Antibody Fv variants against a putative pterin-4-alpha-carbinolamine dehydratase

The starting design was an antibody Fv that sat on a mostly helical face of putative pterin-4-alpha-carbinolamine dehydratase 1 from Gloeobacter violaceus. However reasonable they seem, the structures and binding effects described here were computed, not measured.

Target: MNLTEQRCTACRPDAPRVGAAEIAELHPQIPAWRIVEIEGTPRLERQFRLRDFREAIAFTVRVGEEAEAEGHHPALLTEWGSVKVSWWTHAIAGLHRNDFVMAAKTDAIAAQVGAV

Starting design: VH: EVQLLESGGGLVQPGGSLRLSCAASGFTISDYLTSWVRQAPGKGLEWVSSISAKEGSTYYADSVKGRFTISRDNSKNTLYLQMNSLRAEDTAVYYCARDSFPLLKKPNPFHVWGQGTTVTVSS VL: QAVLTQPASLSASPGASASLTCTLRSGINVGYKEIYWYQQKPGSPPQYLLRYFLEFVKQQGSGVPSRFSGSKDASANAGILLISGLQSEDEADYYCMIFHRLTSVFGGGTKLTVL

The predicted pose of the binder on its target:
């Protein structure tokens, strides 16, 4: 059940969103992430602090590379000393297990580069 | 003065176990990502395992996953590596290393190193 | 196929320059990788030298002379450590390192001989 060891899978447009029971199972592995609703769409969201803009850019690229390798892509808002990362699945307008997998991988990347 | 001092190495038979220790001084170990990196005789460096600052999330190289466990004891300011099911290819000098990643620091992985402790796995 | 490949050895004369390469496996683009470099002398643990990502995202290690510099060769898919004005004390093993797929990966190392 370690999310960082999992791969993203194809998500059919008719796949169900993760339910409350599955969220309760998965969220303890990514406790710093918040589920926020933006324009009717639930997203996993976390803001990471970095030293400056240069390090924020480096972190953004790291997350982007992992997203490309897994074929599942986030929103990334990069500012001086900050990157806000959002995961959701467009095909179902909500949260899929893939979003939890990618949030956990994002946390692993943050640990490697000292993002908080 | 910042120091890392490894201990606990020795000679062990294949299939055996050892526990390595890395005593940290001059800094609080839970404020930093800390790692084990090994070097087989006459060979290059190989990352083994890391434990994150504060939360203590653990990460392992594929070659040791399921056999080695990284941990730390914050009250003793000490990093540990529990090595089980040892194999001849685990023979190496084991270094502990500190990254430089408390909040808002530059990202310098493997920035501070100890002197290493030798593990020999042989019949 | 190794993630990172470094030539096993390199020789250069005092005062000359040495260009140490760290080639990434096909499928890993050097343009997206931060390349970290370490120096190791016999009987000692490694020491951090420098990090190179982009010209505006790079870092020299504390106390590391400016004659050490990093760059990339995109056509070769490689990180480069350049040591200019070689001195006898530069004779050492040199390792590159990248983060890849949530792990840290070192190259096999290059033994630089200054003669």
């Amino acid at each position: 059940m370690n999310l960082t060891e999992q791969r993203c899978t194809a998500c059919r447009p008719d796949a169900p969103r993760v339910g409350a029971a599955e969220i309760a199972e998965l969220h303890p592995q990514i406790p710093a992430w918040r589920i926020v609703e933006i324009e009717g769409t639930p997203r996993l969201e976390r803001q990471f602090r970095l030293r400056d803009f240069r390090e924020a850019i480096a972190f953004t690229v790291r997350v982007g590379e992992e997203a490309e390798a897994e074929g599942h892509h986030p929103a990334l808002l990069t500012e001086w000393g900050s990157v806000k990362v959002s995961w959701w699945t467009h095909a179902i307008a909500g949260l899929h297990r893939n979003d939890f997998v990618m949030a956990a991988k994002t946390d692993a990347i943050a640990a490697q580069v000292g993002a908080v | 003065e910042v120091q890392l001092l490894e201990s606990g190495g020795g000679l062990v038979q294949p299939g055996g176990s050892l526990r390595l220790s890395c005593a940290a001084s001059g800094f609080t170990i839970s404020d930093y990502l800390t790692s084990w990196v090994r070097q087989a005789p006459g060979k290059g460096l190989e990352w083994v395992s890391s434990i994150s600052a504060k939360e203590g999330s653990t990460y392992y190289a594929d070659s040791v996953k399921g056999r080695f466990t990284i941990s730390r004891d914050n009250s003793k300011n000490t990093l540990y590596l529990q090595m089980n099911s040892l194999r001849a290819e685990d023979t190496a000098v084991y270094y502990c290393a500190r990254d430089s990643f408390p909040l808002l620091k530059k990202p310098n992985p493997f920035h501070v190193w100890g002197q290493g402790t030798t593990v020999t796995v042989s019949s | 196929q190794a993630v990172l490949t470094q030539p096993a050895s390199l020789s250069a004369s005092p005062g000359a320059s040495a260009s140490l390469t760290c080639t990434l496996r096909s499928g890993i683009n050097v343009g997206y990788k931060e390349i970290y470099w370490y120096q190791q002398k016999p009987g000692s643990p490694p020491q951090y030298l420098l990090r190179y990502f982009l010209e505006f995202v790079k870092q020299q290690g504390s106390g590391v002379p400016s004659r050490f510099s990093g760059s990339k060769d995109a056509s070769a898919n490689a990180g480069i450590l350049l040591i200019s004005g070689l001195q006898s004390e530069d004779e050492a093993d040199y390792y590159c390192m990248i983060f890849h797929r949530l792990t840290s990966v070192f190259g096999g190392g290059t033994k630089l001989t200054v003669l």

HC and LC mark the antibody's heavy and light chains, each numbered sequentially. HC L33, HC Y59, CDR-H3 and CDR-L3 gathered around the target's C-terminal stretch, from K105 to G114. The light chain also met a run of charges, with LC R51, E34 and K33 forming salt bridges to target E55, R62 and E65 respectively, and LC R101 to target E66 and E70. Each mutant was built on and compared with the reference, the best design up to that point.

The first mutant paired HC K106G with HC P107F in CDR-H3 and came out ahead in the prediction. The lysine had only grazed target R51, and glycine made no lasting contact. The proline had rested against target E55 and V113, whereas phenylalanine lay on V113 and G114. A larger nonpolar surface or a freer loop may have helped, but the two mutations were not separated. Both entered the reference.

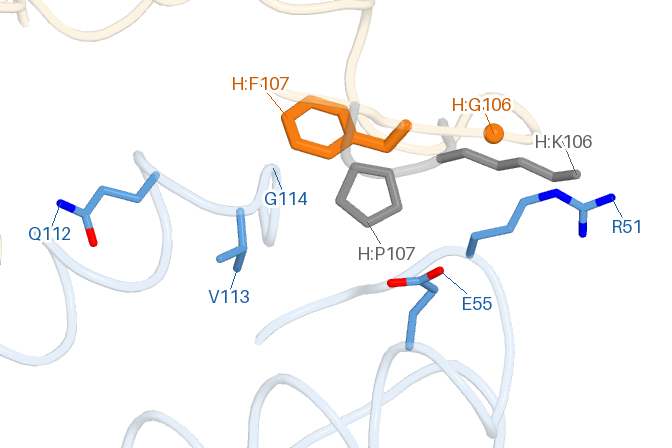
HC K106G and P107F beside target R51, E55 and Q112 to G114, with old side chains gray, new ones orange and target residues blue. Only one of the repeated predictions is pictured each time, with dashes for its possible hydrogen bonds; the description keeps to bonds found in a majority of the models.

LC S104F, in CDR-L3, was expected to enhance affinity greatly and was kept. Serine had made no consistent contact, but the ring settled against target Q112, as now did HC L33 and Y59. HC L104 also gained a backbone hydrogen bond to target R51, while LC F99 left target R62. Enclosing Q112 more fully was the likely benefit.

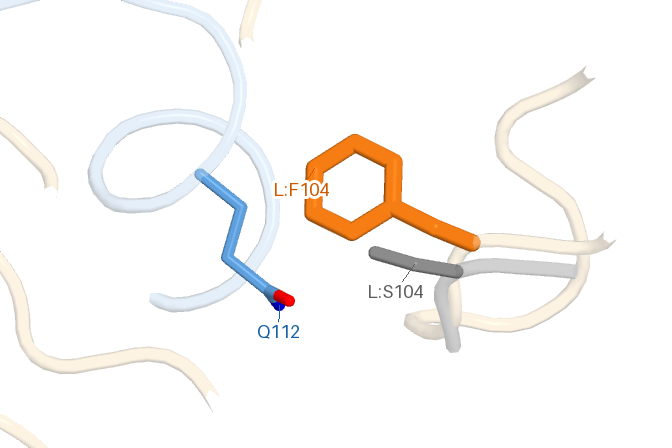
LC S104F with target Q112.

HC L104D, in CDR-H3, left the ranking essentially unchanged and was not adopted. Aspartate made the same backbone hydrogen bond to target R51 as leucine, suggesting that the side chain mattered little. HC F107 came off target G114 at no evident cost.

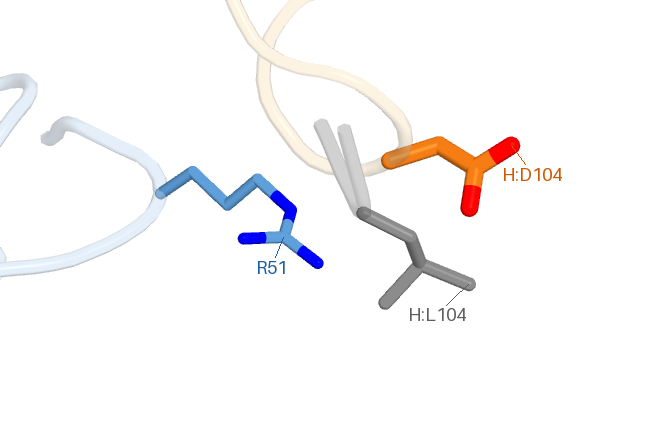
HC L104D with target R51.

With HC K105E, next along the loop, the modelled interaction got stronger, and this mutant became the reference. Both side chains merely brushed target R51, so direct contacts did not explain the gain, although an acid may be more comfortable near that arginine. Elsewhere HC F107 traded target G114 for R62, LC F53 lost target A58, and LC F99 lost target V113.

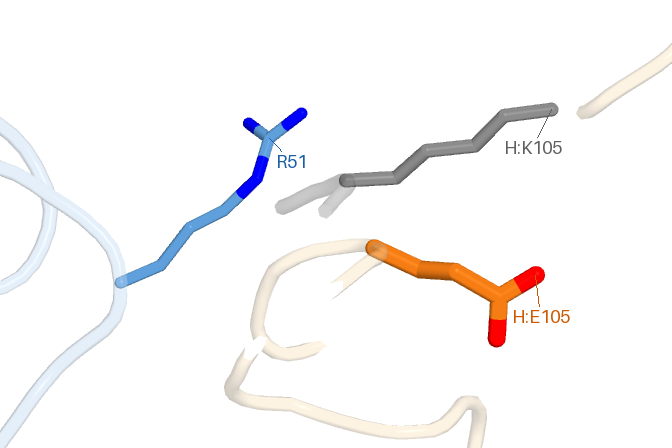
HC K105E with target R51.

HC L33Y, in CDR-H1, ranked worse. Leucine had leaned on target Q112, and tyrosine added a hydrogen bond to it and contact with A111. However, HC Y59 lost target A108 and A111, and HC F107 lost Q112, so the larger ring probably crowded its neighbours.

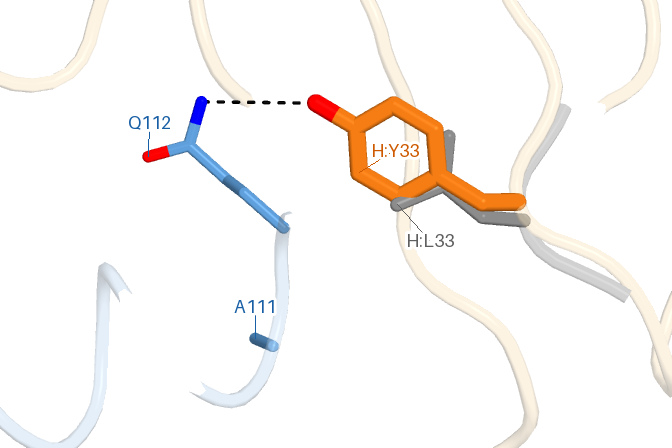
HC L33Y with target A111 and Q112.

Combining HC L104E with LC Y32A made no appreciable difference to the prediction, and neither was retained. Glutamate, like leucine, stayed at the fringe of target R51. In CDR-L1, tyrosine had skimmed target V61 and E65, while alanine sat against E65. Both positions appeared peripheral.

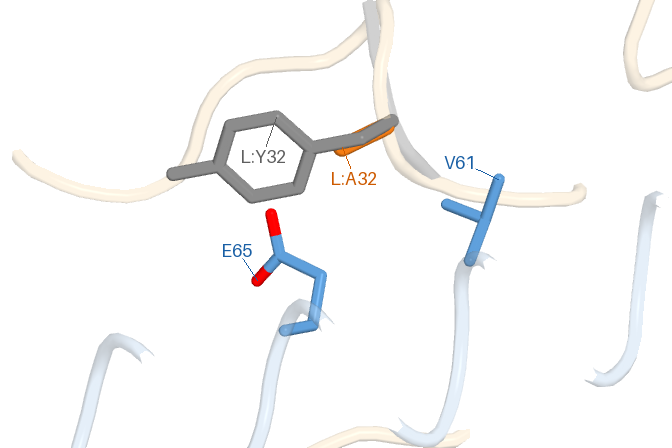
LC Y32A with target V61 and E65.

HC F107M was predicted to destabilize the complex. Methionine preserved the backbone hydrogen bond to target E55 and the contact with V113, and reached G114, but gave up R62 and Q112. New contacts elsewhere, including a salt bridge from HC K65 to target E5, did not compensate. A broad, rigid ring seemed to span this site better than a flexible chain.

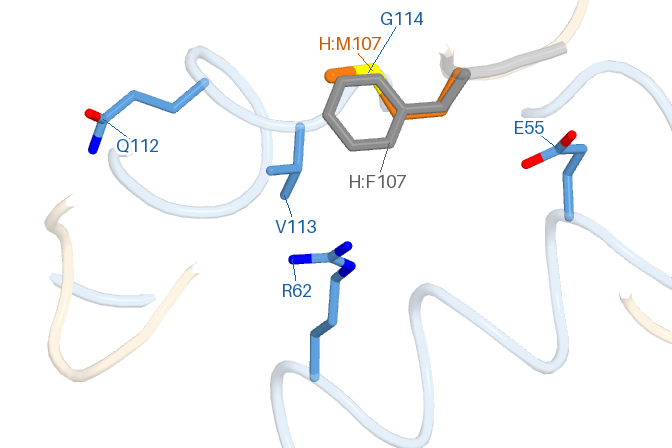
HC F107M with target E55, R62 and Q112 to G114.

LC E34Y, in CDR-L1, came out far behind in the prediction. The glutamate had formed a salt bridge with target R62, which neutral, bulky tyrosine could not reproduce. That loss was a plausible cause, but the mutant could not be placed reliably on the target, so its contacts remained unknown.

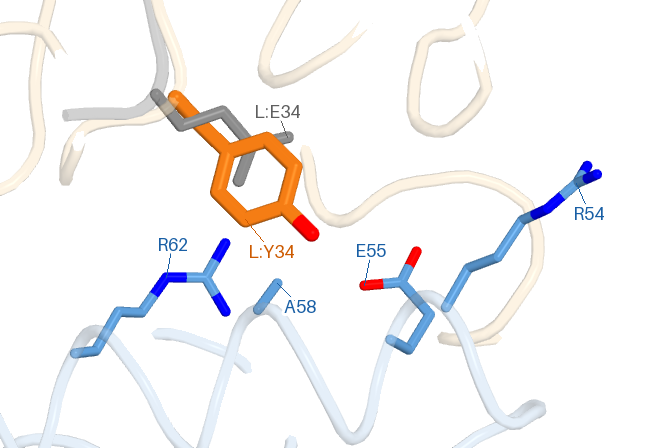
LC E34Y laid onto the reference pose, with target R54, E55, A58 and R62.

The double mutant HC S52G and LC F56N ranked far worse. In CDR-H2, serine's faint contact with target A111 disappeared, as did the backbone hydrogen bond from LC F56 in CDR-L2 to target R54. LC F53 also left target V61, and LC R51 now lay near the like charge of target R51 instead of R62. This suggested a shift around CDR-L2, though neither mutation could be blamed alone.

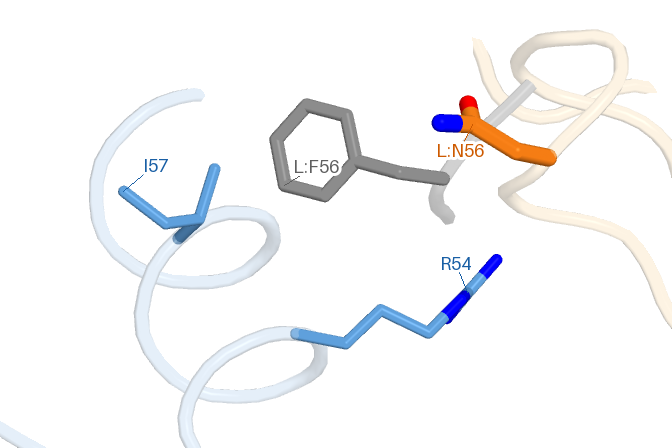
LC F56N with target R54 and I57.

The modelled interaction got weaker with LC F104Y. Phenylalanine's packing against target Q112 gave way to a hydrogen bond with that residue's backbone. The bond presumably did not repay the lost packing and the cost of taking a hydroxyl out of water.

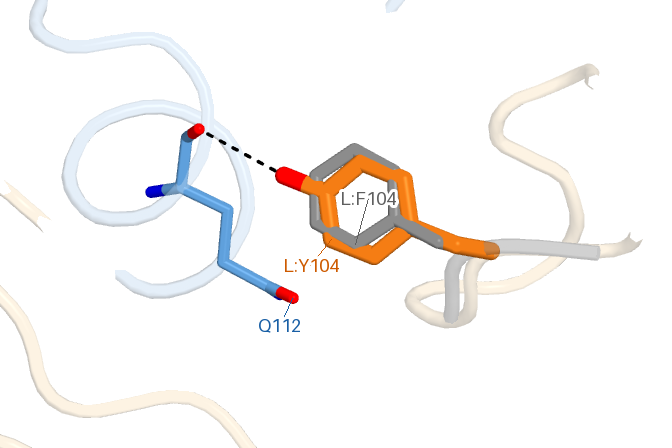
LC F104Y with target Q112.

The framework mutation LC R51K ranked level with the reference, which kept its arginine. Lysine maintained the salt bridge to target E55 without the close approach to target R62. HC E105 gained a backbone hydrogen bond to target R51 and LC F53 regained target A58, while LC L102 lost target K105. Either positive side chain apparently served.

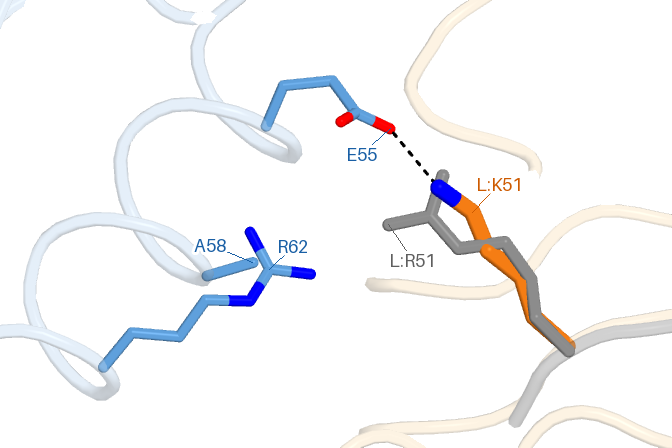
LC R51K with target E55, A58 and R62.

HC L104V was expected to leave affinity about where it was, and leucine stayed. Both residues scarcely reached target R51, consistent with this position's tolerance of aspartate and glutamate.

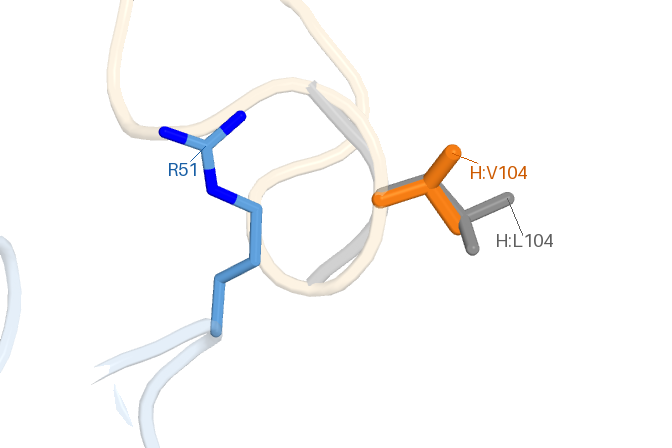
HC L104V with target R51.

HC L33D was expected to reduce affinity sharply. Where leucine had pressed on target Q112, aspartate made only glancing contacts from A111 to G114, and LC L102 lost target K105. A short, charged side chain was probably a poor substitute for nonpolar cover here.

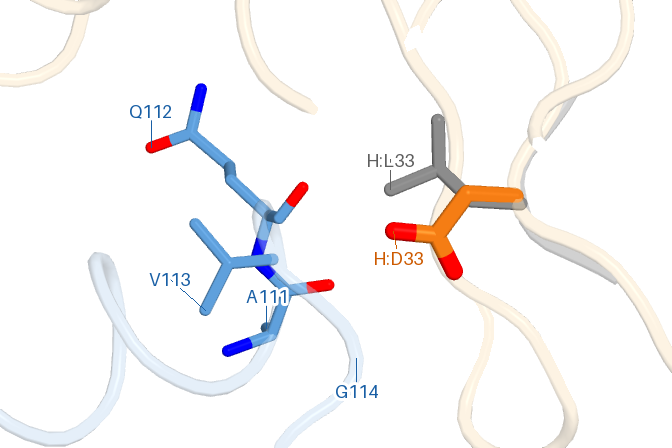
HC L33D with target A111 to G114.

Together, HC D99Q and HC F107E in CDR-H3 came out behind in the prediction. At HC position 99, a marginal contact moved from target Q112 to G114. HC E107 kept target V113 and formed a salt bridge with R62, but lacked the ring's packing on R62 and Q112 and the backbone hydrogen bond to E55. Losing the ring may have hurt, as with methionine, but its share could not be isolated.

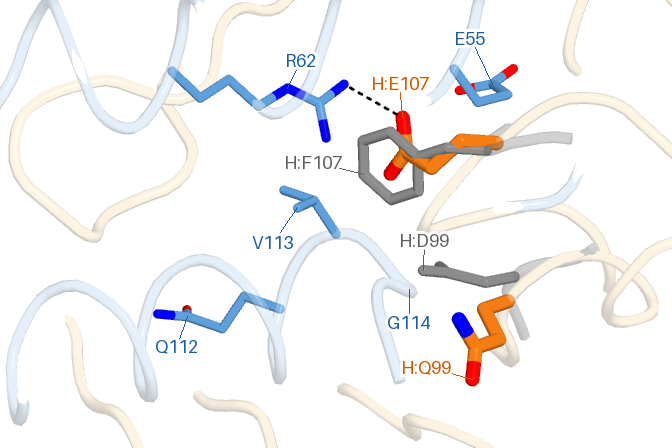
HC D99Q and F107E with target E55, R62 and Q112 to G114.

HC Y59P, in CDR-H2, ranked worse. Tyrosine had stretched across target A108, A111 and Q112, whereas proline reached only Q112. Although HC S52 picked up A111, proline was probably too compact to cover the helix and may also have constrained the antibody's backbone.

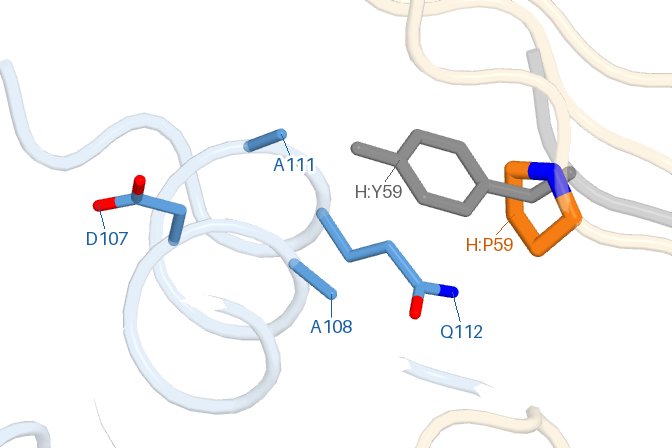
HC Y59P with target D107, A108, A111 and Q112.

The best design overall carried HC K105E, K106G and P107F with LC S104F. It ranked far better than the start, and its interface was predicted with confidence.

Final design: VH: EVQLLESGGGLVQPGGSLRLSCAASGFTISDYLTSWVRQAPGKGLEWVSSISAKEGSTYYADSVKGRFTISRDNSKNTLYLQMNSLRAEDTAVYYCARDSFPLLEGFNPFHVWGQGTTVTVSS VL: QAVLTQPASLSASPGASASLTCTLRSGINVGYKEIYWYQQKPGSPPQYLLRYFLEFVKQQGSGVPSRFSGSKDASANAGILLISGLQSEDEADYYCMIFHRLTFVFGGGTKLTVL

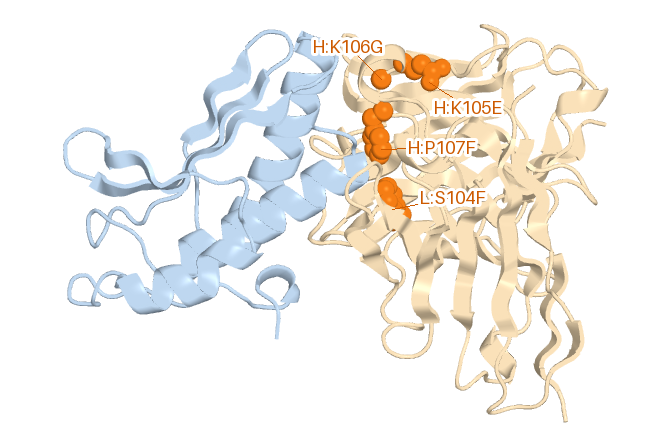
The final complex, with the target pale blue, the antibody pale orange and side chains that differ from the start as orange spheres.

The predictions favored a close-fitting, largely nonpolar collar around target Q112: phenylalanine at LC 104 and HC 107, leucine at HC 33 and tyrosine at HC 59, alongside LC F99 and L102, which were never varied. On the target's charged helix they favored an acid at LC 34 facing R62, and accepted arginine or lysine at LC 51 facing E55. Salt bridges from LC K33 and R101 persisted but went untested. Near target R51, glutamate was preferred to lysine at HC 105, while HC 104 tolerated every replacement tried.

The predictions argued against extra bulk or negative charge at HC 33, a hydroxyl on the LC 104 ring, removing the aromatic rings at HC 59 or 107, and changing HC S52 and LC F56 together. Around target Q112, a new hydrogen bond did not make up for lost packing.